# Editing a minibinder against an ArsR/SmtB family regulator

The target is a metalloregulator ArsR/SmtB family transcription factor from a Patescibacteria bacterium.

Target sequence: MNDVQKLERQLKAMANERRLLIIKELKKKSNMSVSELADALGTSIFPMSQHLRILRAAEIVIYKRRGRHVTYRLLLPQQQPIKQIIAQL

Starting binder sequence: HGNDELLEFAYFVAFFIADAMPLPEETLNKVLKEFSKELQEIAEIDEEGDEEEKKKELAKVIRKIGKKLGKEAGDEEKVKEMVEEAVADL

Predicted complex (target, then binder):
Amino acid sequence: MNDVQKLERQLKAMANERRLLIIKELKKKSNMSVSELADALGTSIFPMSQHLRILRAAEIVIYKRRGRHVTYRLLLPQQQPIKQIIAQL
Amino acid sequence: HGNDELLEFAYFVAFFIADAMPLPEETLNKVLKEFSKELQEIAEIDEEGDEEEKKKELAKVIRKIGKKLGKEAGDEEKVKEMVEEAVADL
């Protein structure tokens, strides 16, 4: 995937209010599970799982797995312009 | 709770399979949404017995997802092997 394709995917992933709120939450507390994020944002597990799938595919978040326990955090560092967009949240 | 973690992981496995398919995002989302309720219902069964039975039932649904995605992609044989590797992680 070239840099332009990656940027397009990242911009599309961030063009959603709920996904921006997820990023904002992960700025405050890193390494959150799907259920923790769902509780924080008042949504259910499947929609939250889909948002995280989209953000991970766009390389905005990364997961860590220990057995069945999966947590998410922001993938840092990011290059511009994504870095500045995250900073503004 | 533990039911949430099993459900989260079942979705994680299903998404892993779906993301490996050369299919449009809209097709992937449709298939995943179609089966999401069934996965949720299995994961939320009141525990009378053992988690192994739940994992077995979740694996069956994940195999259904893989079969449908393989049919959509026109490559059921290749998808079958991938699915079995993924469900072994449950």
């Amino acid at each position: 995937m070239n840099d332009v394709q990656k940027l397009e995917r990242q911009l599309k992933a961030m063009a959603n209010e709920r996904r921006l709120l997820i990023i904002k939450e992960l700025k405050k507390k890193s390494n959150m599970s799907v259920s923790e994020l769902a509780d924080a944002l008042g949504t259910s597990i499947f929609p939250m799982s889909q948002h995280l799938r989209i953000l991970r595919a766009a390389e905005i978040v990364i997961y860590k797995r220990r057995g069945r326990h999966v947590t998410y955090r922001l993938l840092l560092p990011q290059q511009q312009p994504i870095k500045q967009i995250i900073a503004q949240l | 709770h533990g039911n949430d973690e099993l459900l989260e992981f079942a979705y994680f496995v299903a998404f892993f399979i779906a993301d490996a398919m050369p299919l449009p995002e809209e097709t992937l989302n449709k298939v995943l949404k179609e089966f999401s309720k069934e996965l949720q219902e299995i994961a939320e069964i009141d525990e009378e017995g053992d988690e192994e039975e739940k994992k077995k039932e979740l694996a069956k649904v994940i195999r259904k997802i893989g079969k449908k995605l393989g049919k959509e992609a026109g490559d059921e044989e290749k998808v079958k092997e991938m699915v079995e590797e993924a469900v072994a992680d449950l």

All structures and effects described here are computed predictions, plausible but untested by experiment.

## F16D/M21Q

Q: What does F16D/M21Q, in the binder's first helix, do to the starting design?

A: The candidate is expected to be a stronger binder, and both edits carry forward. Neither original residue holds a steady contact with the target. D16 now grazes target R56 and Y63, while Q21 stays clear. An acid near an arginine may help, but the edits' shares cannot be separated.

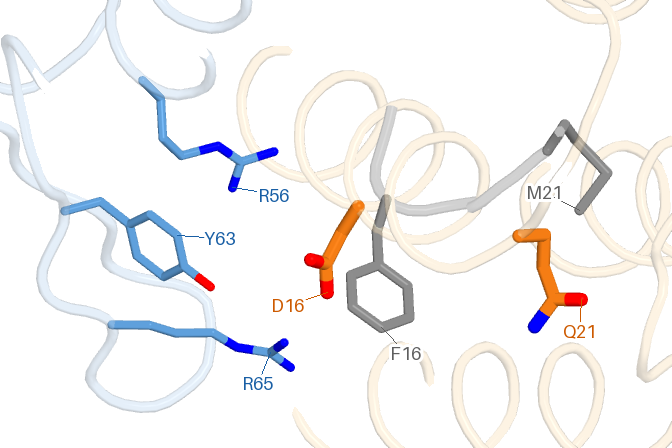
F16D/M21Q, with old side chains in gray, new ones in orange, and target R56, Y63 and R65 in blue. Only one of the repeated predictions is pictured each time, with dashes for its possible hydrogen bonds; the text follows the consensus of the predictions, so the two can differ.

## E8W/Y11N/L28E

Q: How does E8W/Y11N/L28E compare with the best design so far?

A: It is predicted to be damaging and is dropped. W8 spreads onto target S49, V70 and Y72 but loses E8's hydrogen bonds to target S35. N11 trades packing against target I45 and F46 for a hydrogen bond to S49, and E28 pairs with target R53. These gains may not repay the lost hydrogen bonds and hydrophobic cover.

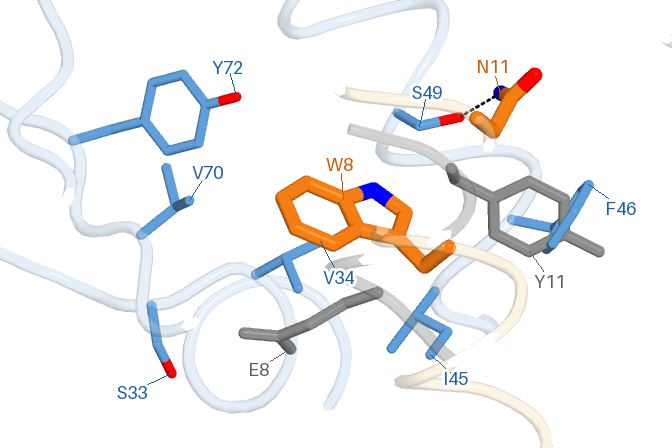
E8W/Y11N with target S33, V34, I45, F46, S49, V70 and Y72.

## F12D/D16F

Q: What if F12D/D16F swaps a ring and an acid along helix 1?

A: A far weaker binder is expected, and the swap is discarded. The candidate cannot be placed reliably on the target, so its contacts are unknown. F12 had rested against target Y63 and V70. Putting a charge there is the likelier problem, since D16F only restores the starting residue.

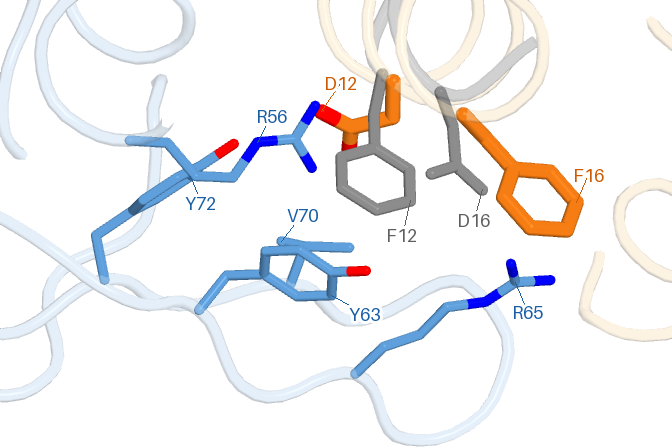
F12D/D16F laid onto the earlier design's pose, with target R56, Y63, R65, V70 and Y72.

## F15M

Q: What follows when F15M replaces a helix 1 ring with a flexible chain?

A: The edit is predicted to be advantageous and joins the best design so far. M15 meets the same target residues as F15: F46, S49, Q50 and R53. Methionine may fit this partly polar surface more easily while still covering F46. On binder helix 2, N29 gains a hydrogen bond to target R53, and S36 reaches target F46.

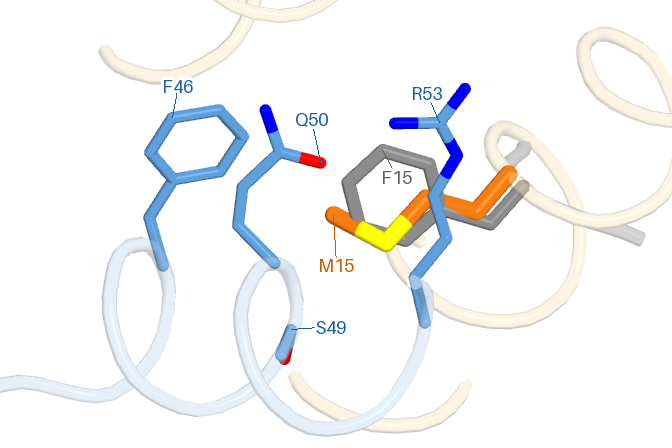
F15M with target F46, S49, Q50 and R53.

## E8K/L28F/K33E

Q: How does the binder respond to E8K/L28F/K33E, which reverses two charges?

A: This set is predicted to be severely damaging and is not kept. No trustworthy bound arrangement emerges. Beforehand, E8 hydrogen-bonds to target S35, K33 lies against target F46, and L28 skims target R53. Lysine cannot accept hydrogen bonds as glutamate does, but any of the edits could be responsible.

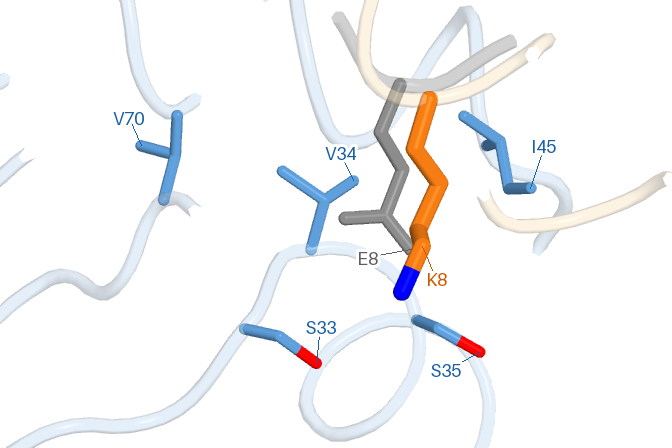
E8K with target S33, V34, S35, I45 and V70.

## L7I/E8D/E25D

Q: What comes of L7I/E8D/E25D, which preserves each side chain's chemical class?

A: The candidate is expected to be a much weaker binder and is set aside. I7 loses leucine's contact with target I45. The shorter acids keep their partners, D8 bonding to target S35 and D25 to target R53, but D8 also falls short of I45. Uncovering that hydrophobic residue may be part of the cost.

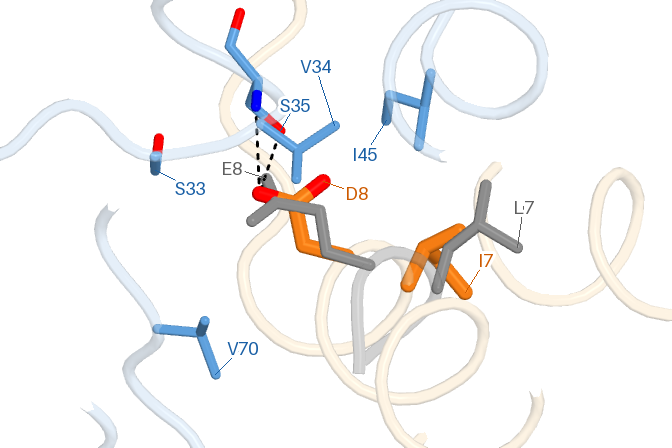
L7I/E8D with target S33, V34, S35, I45 and V70.

## E5D/F12Y/L90I

Q: Where does E5D/F12Y/L90I leave the binder?

A: It is expected to be far weaker, so the best design so far stands. D5 exchanges a hydrogen bond to target H69 for a salt bridge with target R68, which also bonds to the backbone of binder I90. Y12 keeps target Y63 and V70 and adds R65. Meanwhile, binder M15 leaves target F46, suggesting a shifted fit that cannot be pinned on one edit.

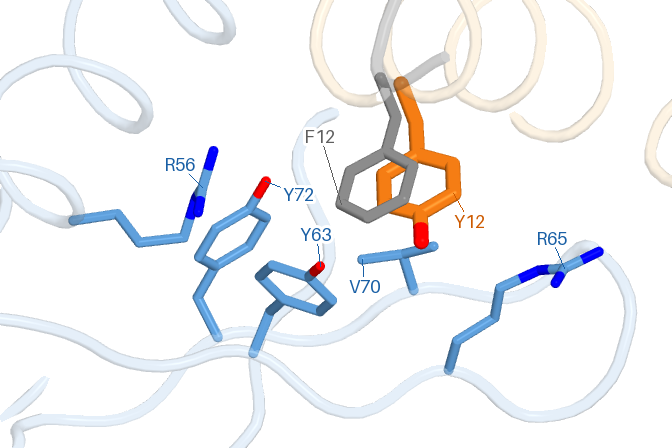
F12Y with target R56, Y63, R65, V70 and Y72.

## H1S/E8A/D75N

Q: What is the effect of H1S/E8A/D75N?

A: A stronger binder is expected, and all three edits carry forward. Loop positions 1 and 75 have no lasting target contact before or after. A8 retains target V34 but gives up I45 and the hydrogen bonds to S35. Alanine favors helices and avoids the cost of burying a charge, which may outweigh those bonds, although the loop edits could also contribute.

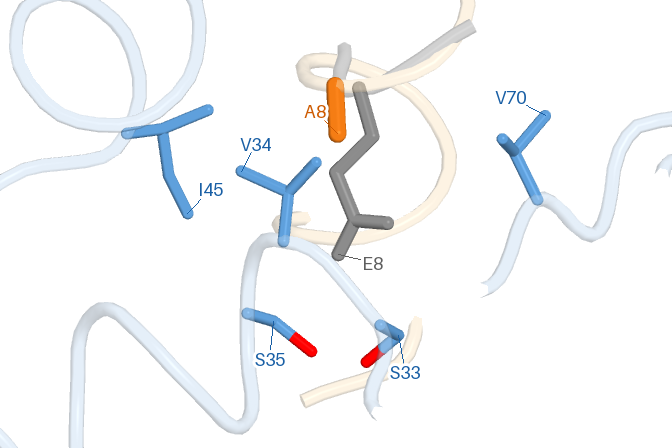
E8A with target S33, V34, S35, I45 and V70.

## E5N

Q: What happens when E5N removes a charge early in helix 1?

A: The edit is predicted to be damaging, so E5 stays. Glutamate only brushes target S33, S35 and H69, and asparagine no longer reaches H69. Such faint contacts explain little. Asparagine's poorer helix propensity may matter, as may binder F9 losing touch with target V70.

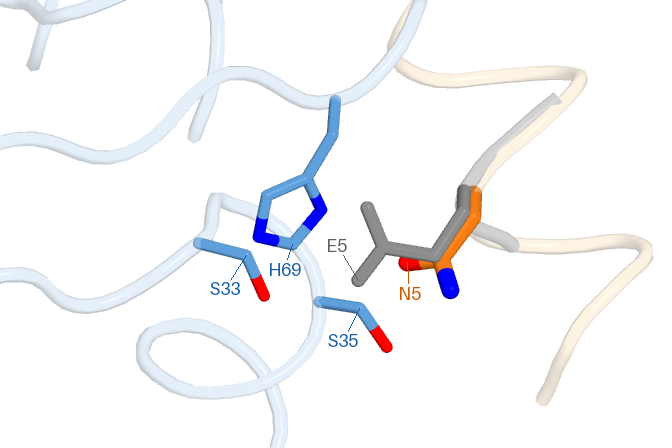
E5N with target S33, S35 and H69.

## L7Q/Y11L/F12N

Q: How does L7Q/Y11L/F12N, on the target-facing side of helix 1, fare?

A: The result is expected to be a weaker binder and is dropped. Q7 still meets target I45, while L11 keeps target F46 but trades I45 for S49. N12 stays against target Y63 and V70 and adds hydrogen bonds to R65 and Y72. Those bonds may not replace the hydrophobic surface removed.

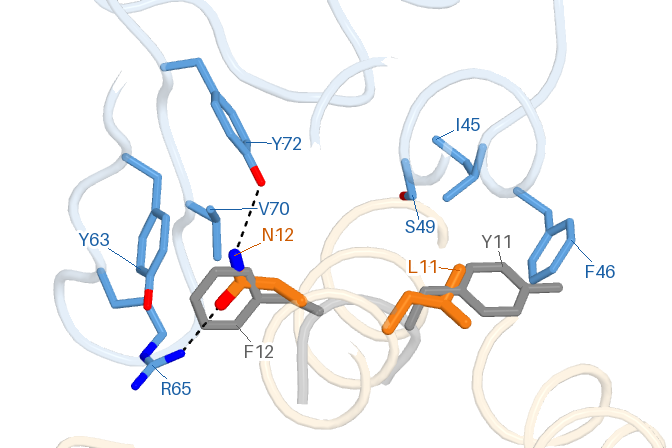
Y11L/F12N with target I45, F46, S49, Y63, R65, V70 and Y72.

## D4Y/F9S/N29Q

Q: What does the prediction give for D4Y/F9S/N29Q?

A: The combination is predicted to be highly damaging and is rejected. Y4 keeps the contact with target I45, and Q29, like N29, hardly reaches the target. S9 hydrogen-bonds to the backbone of target R68 but loses the ring's packing against R65 and V70. That loss is a plausible cause, though it is not isolated.

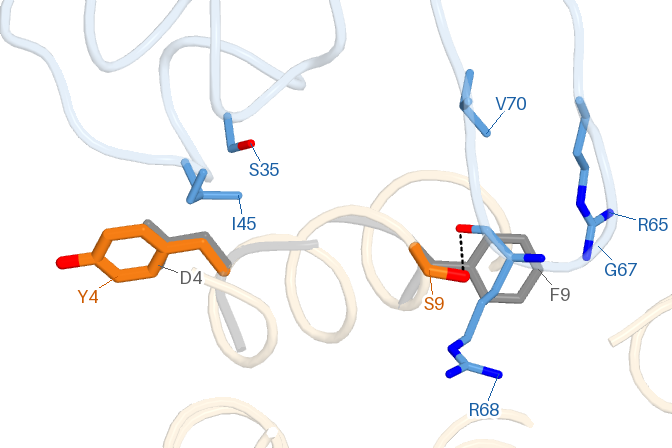
D4Y/F9S with target S35, I45, R65, G67, R68 and V70.

## L6I/L28Y/E51R

Q: How does L6I/L28Y/E51R, spread over three helices, affect the binder?

A: A much weaker binder is expected, and none of the edits is retained. I6 still lies against target R68, and Y28 settles onto target R53. R51 loses glutamate's salt bridge to target R68, while binder M15 leaves target F46 and Q50. Both the charge reversal and crowding by the new ring may contribute.

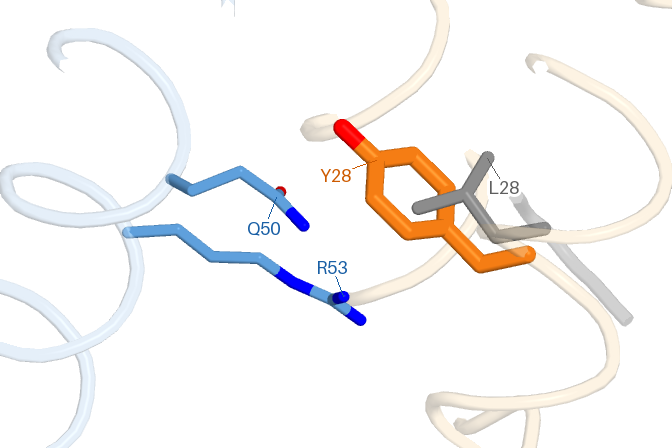
L28Y with target Q50 and R53.

## F9Q/F12V/E51Q

Q: What if F9Q/F12V/E51Q replaces two rings and an acid?

A: This is predicted to be very damaging, and the best design so far is unchanged. Q9 touches target R68 but no longer R65 or V70. V12 meets target Y63 and V70 with a smaller side chain, and Q51 cannot form the salt bridge to target R68. Together they probably loosen the hold on the target's strands and intervening loop.

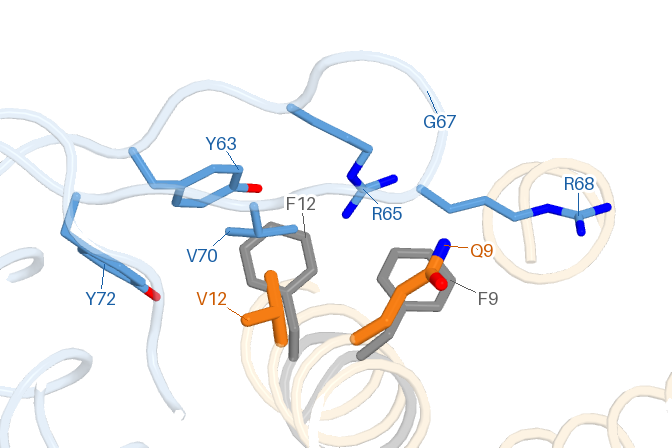
F9Q/F12V with target Y63, R65, G67, R68, V70 and Y72.

## D4K/L28E

Q: What results from the charge edits D4K/L28E?

A: The candidate is expected to be a weaker binder and is not adopted. K4 turns a like-charge encounter with target D39 into a salt bridge, and E28 forms another with target R53. These contacts do not explain the outcome. Position 4 does lose its packing against target I45, and exposed salt bridges often earn little in water.

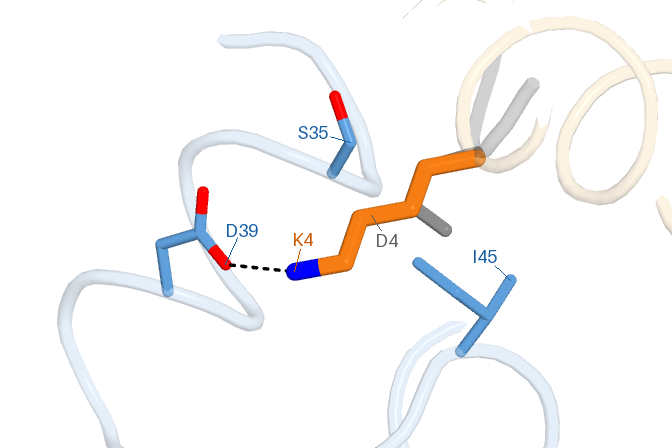
D4K with target S35, D39 and I45.

## D4N/A8Y/L28Y

Q: How does D4N/A8Y/L28Y compare with the best design so far?

A: It is predicted to be severely damaging and is discarded. N4 keeps target I45 and removes the like charge near D39. Y8 extends beyond target V34 to I45, S49, V70 and Y72, hydrogen-bonding to the last, while Y28 leans on target R53. Yet binder F9 loses target V70, and M15 loses target F46 and Q50, so the added bulk may displace helix 1.

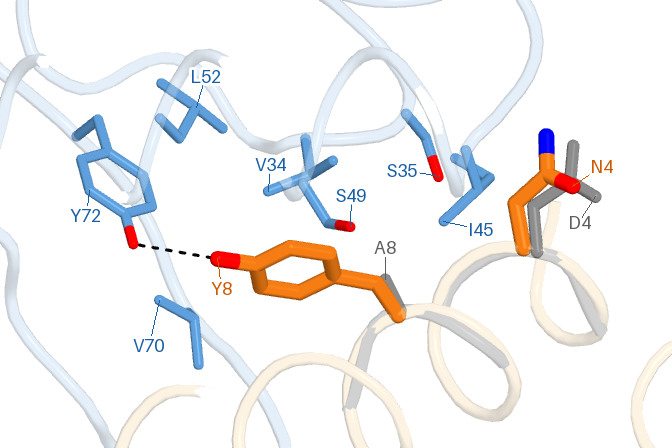
D4N/A8Y with target V34, S35, I45, S49, L52, V70 and Y72.

## Y11F

Q: What does removing a hydroxyl with Y11F do?

A: A weaker binder is expected, so tyrosine remains. Either ring rests on target I45 and F46. This lone edit points to a role for the hydroxyl, but no steady hydrogen bond to the target accounts for it. It may suit a partly exposed edge.

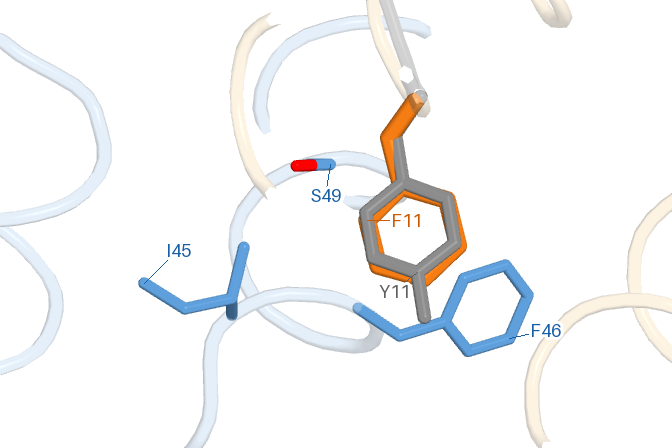
Y11F with target I45, F46 and S49.

## M15G/L28K

Q: What is the outcome of M15G/L28K?

A: The pair is predicted to be damaging and is left out. G15 loses methionine's packing against target F46, S49 and Q50 and only grazes R53. K28, like leucine, scarcely reaches target R53. Glycine probably leaves a gap and loosens the helix, though a positive charge near arginine could also hurt.

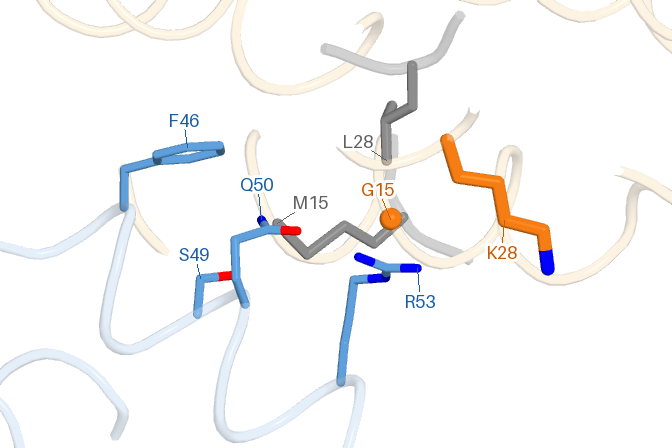
M15G/L28K with target F46, S49, Q50 and R53.

## H1S/E8A/F15M/F16D/M21Q/D75N

The best design overall carries these edits. Its interface is modelled with confidence, and it is expected to be a far stronger binder than the start.

Final binder sequence: SGNDELLAFAYFVAMDIADAQPLPEETLNKVLKEFSKELQEIAEIDEEGDEEEKKKELAKVIRKIGKKLGKEAGNEEKVKEMVEEAVADL

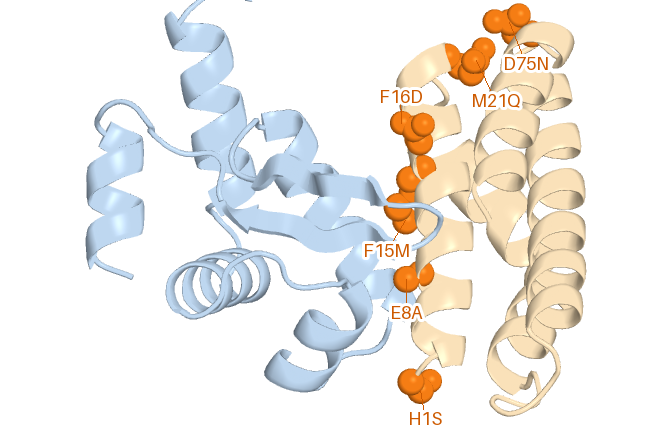
The whole final complex, with the target in pale blue, the binder in pale orange, and side chains that differ from the start as orange spheres.

## What this target wants from a binder

The predictions favor a largely hydrophobic face on binder helix 1. L7 and Y11 cover target I45, while Y11, M15 and helix 2's L32 cover target F46. F9 lies against target R65, R68 and V70, and F12 against target Y63 and V70. Single edits support methionine over phenylalanine at binder position 15, tyrosine over phenylalanine at 11, and glutamate over asparagine at 5. Combined edits suggest, less directly, a small side chain at 8 and phenylalanines at 9 and 12.

Around this face, the favored design sets acids against the target's arginines: binder D19 with R53 and R56, E51 with R68, and D89 with R65.

The predictions disfavor candidates that put large rings at binder position 8, replace F9, F12 or L28, strip the side chain from 15, or remove the acid at 51, though each of these edits comes alongside others. Extra hydrogen bonds and salt bridges repeatedly appear in candidates predicted to be weaker, so they are best not pursued at the expense of helix 1's packing.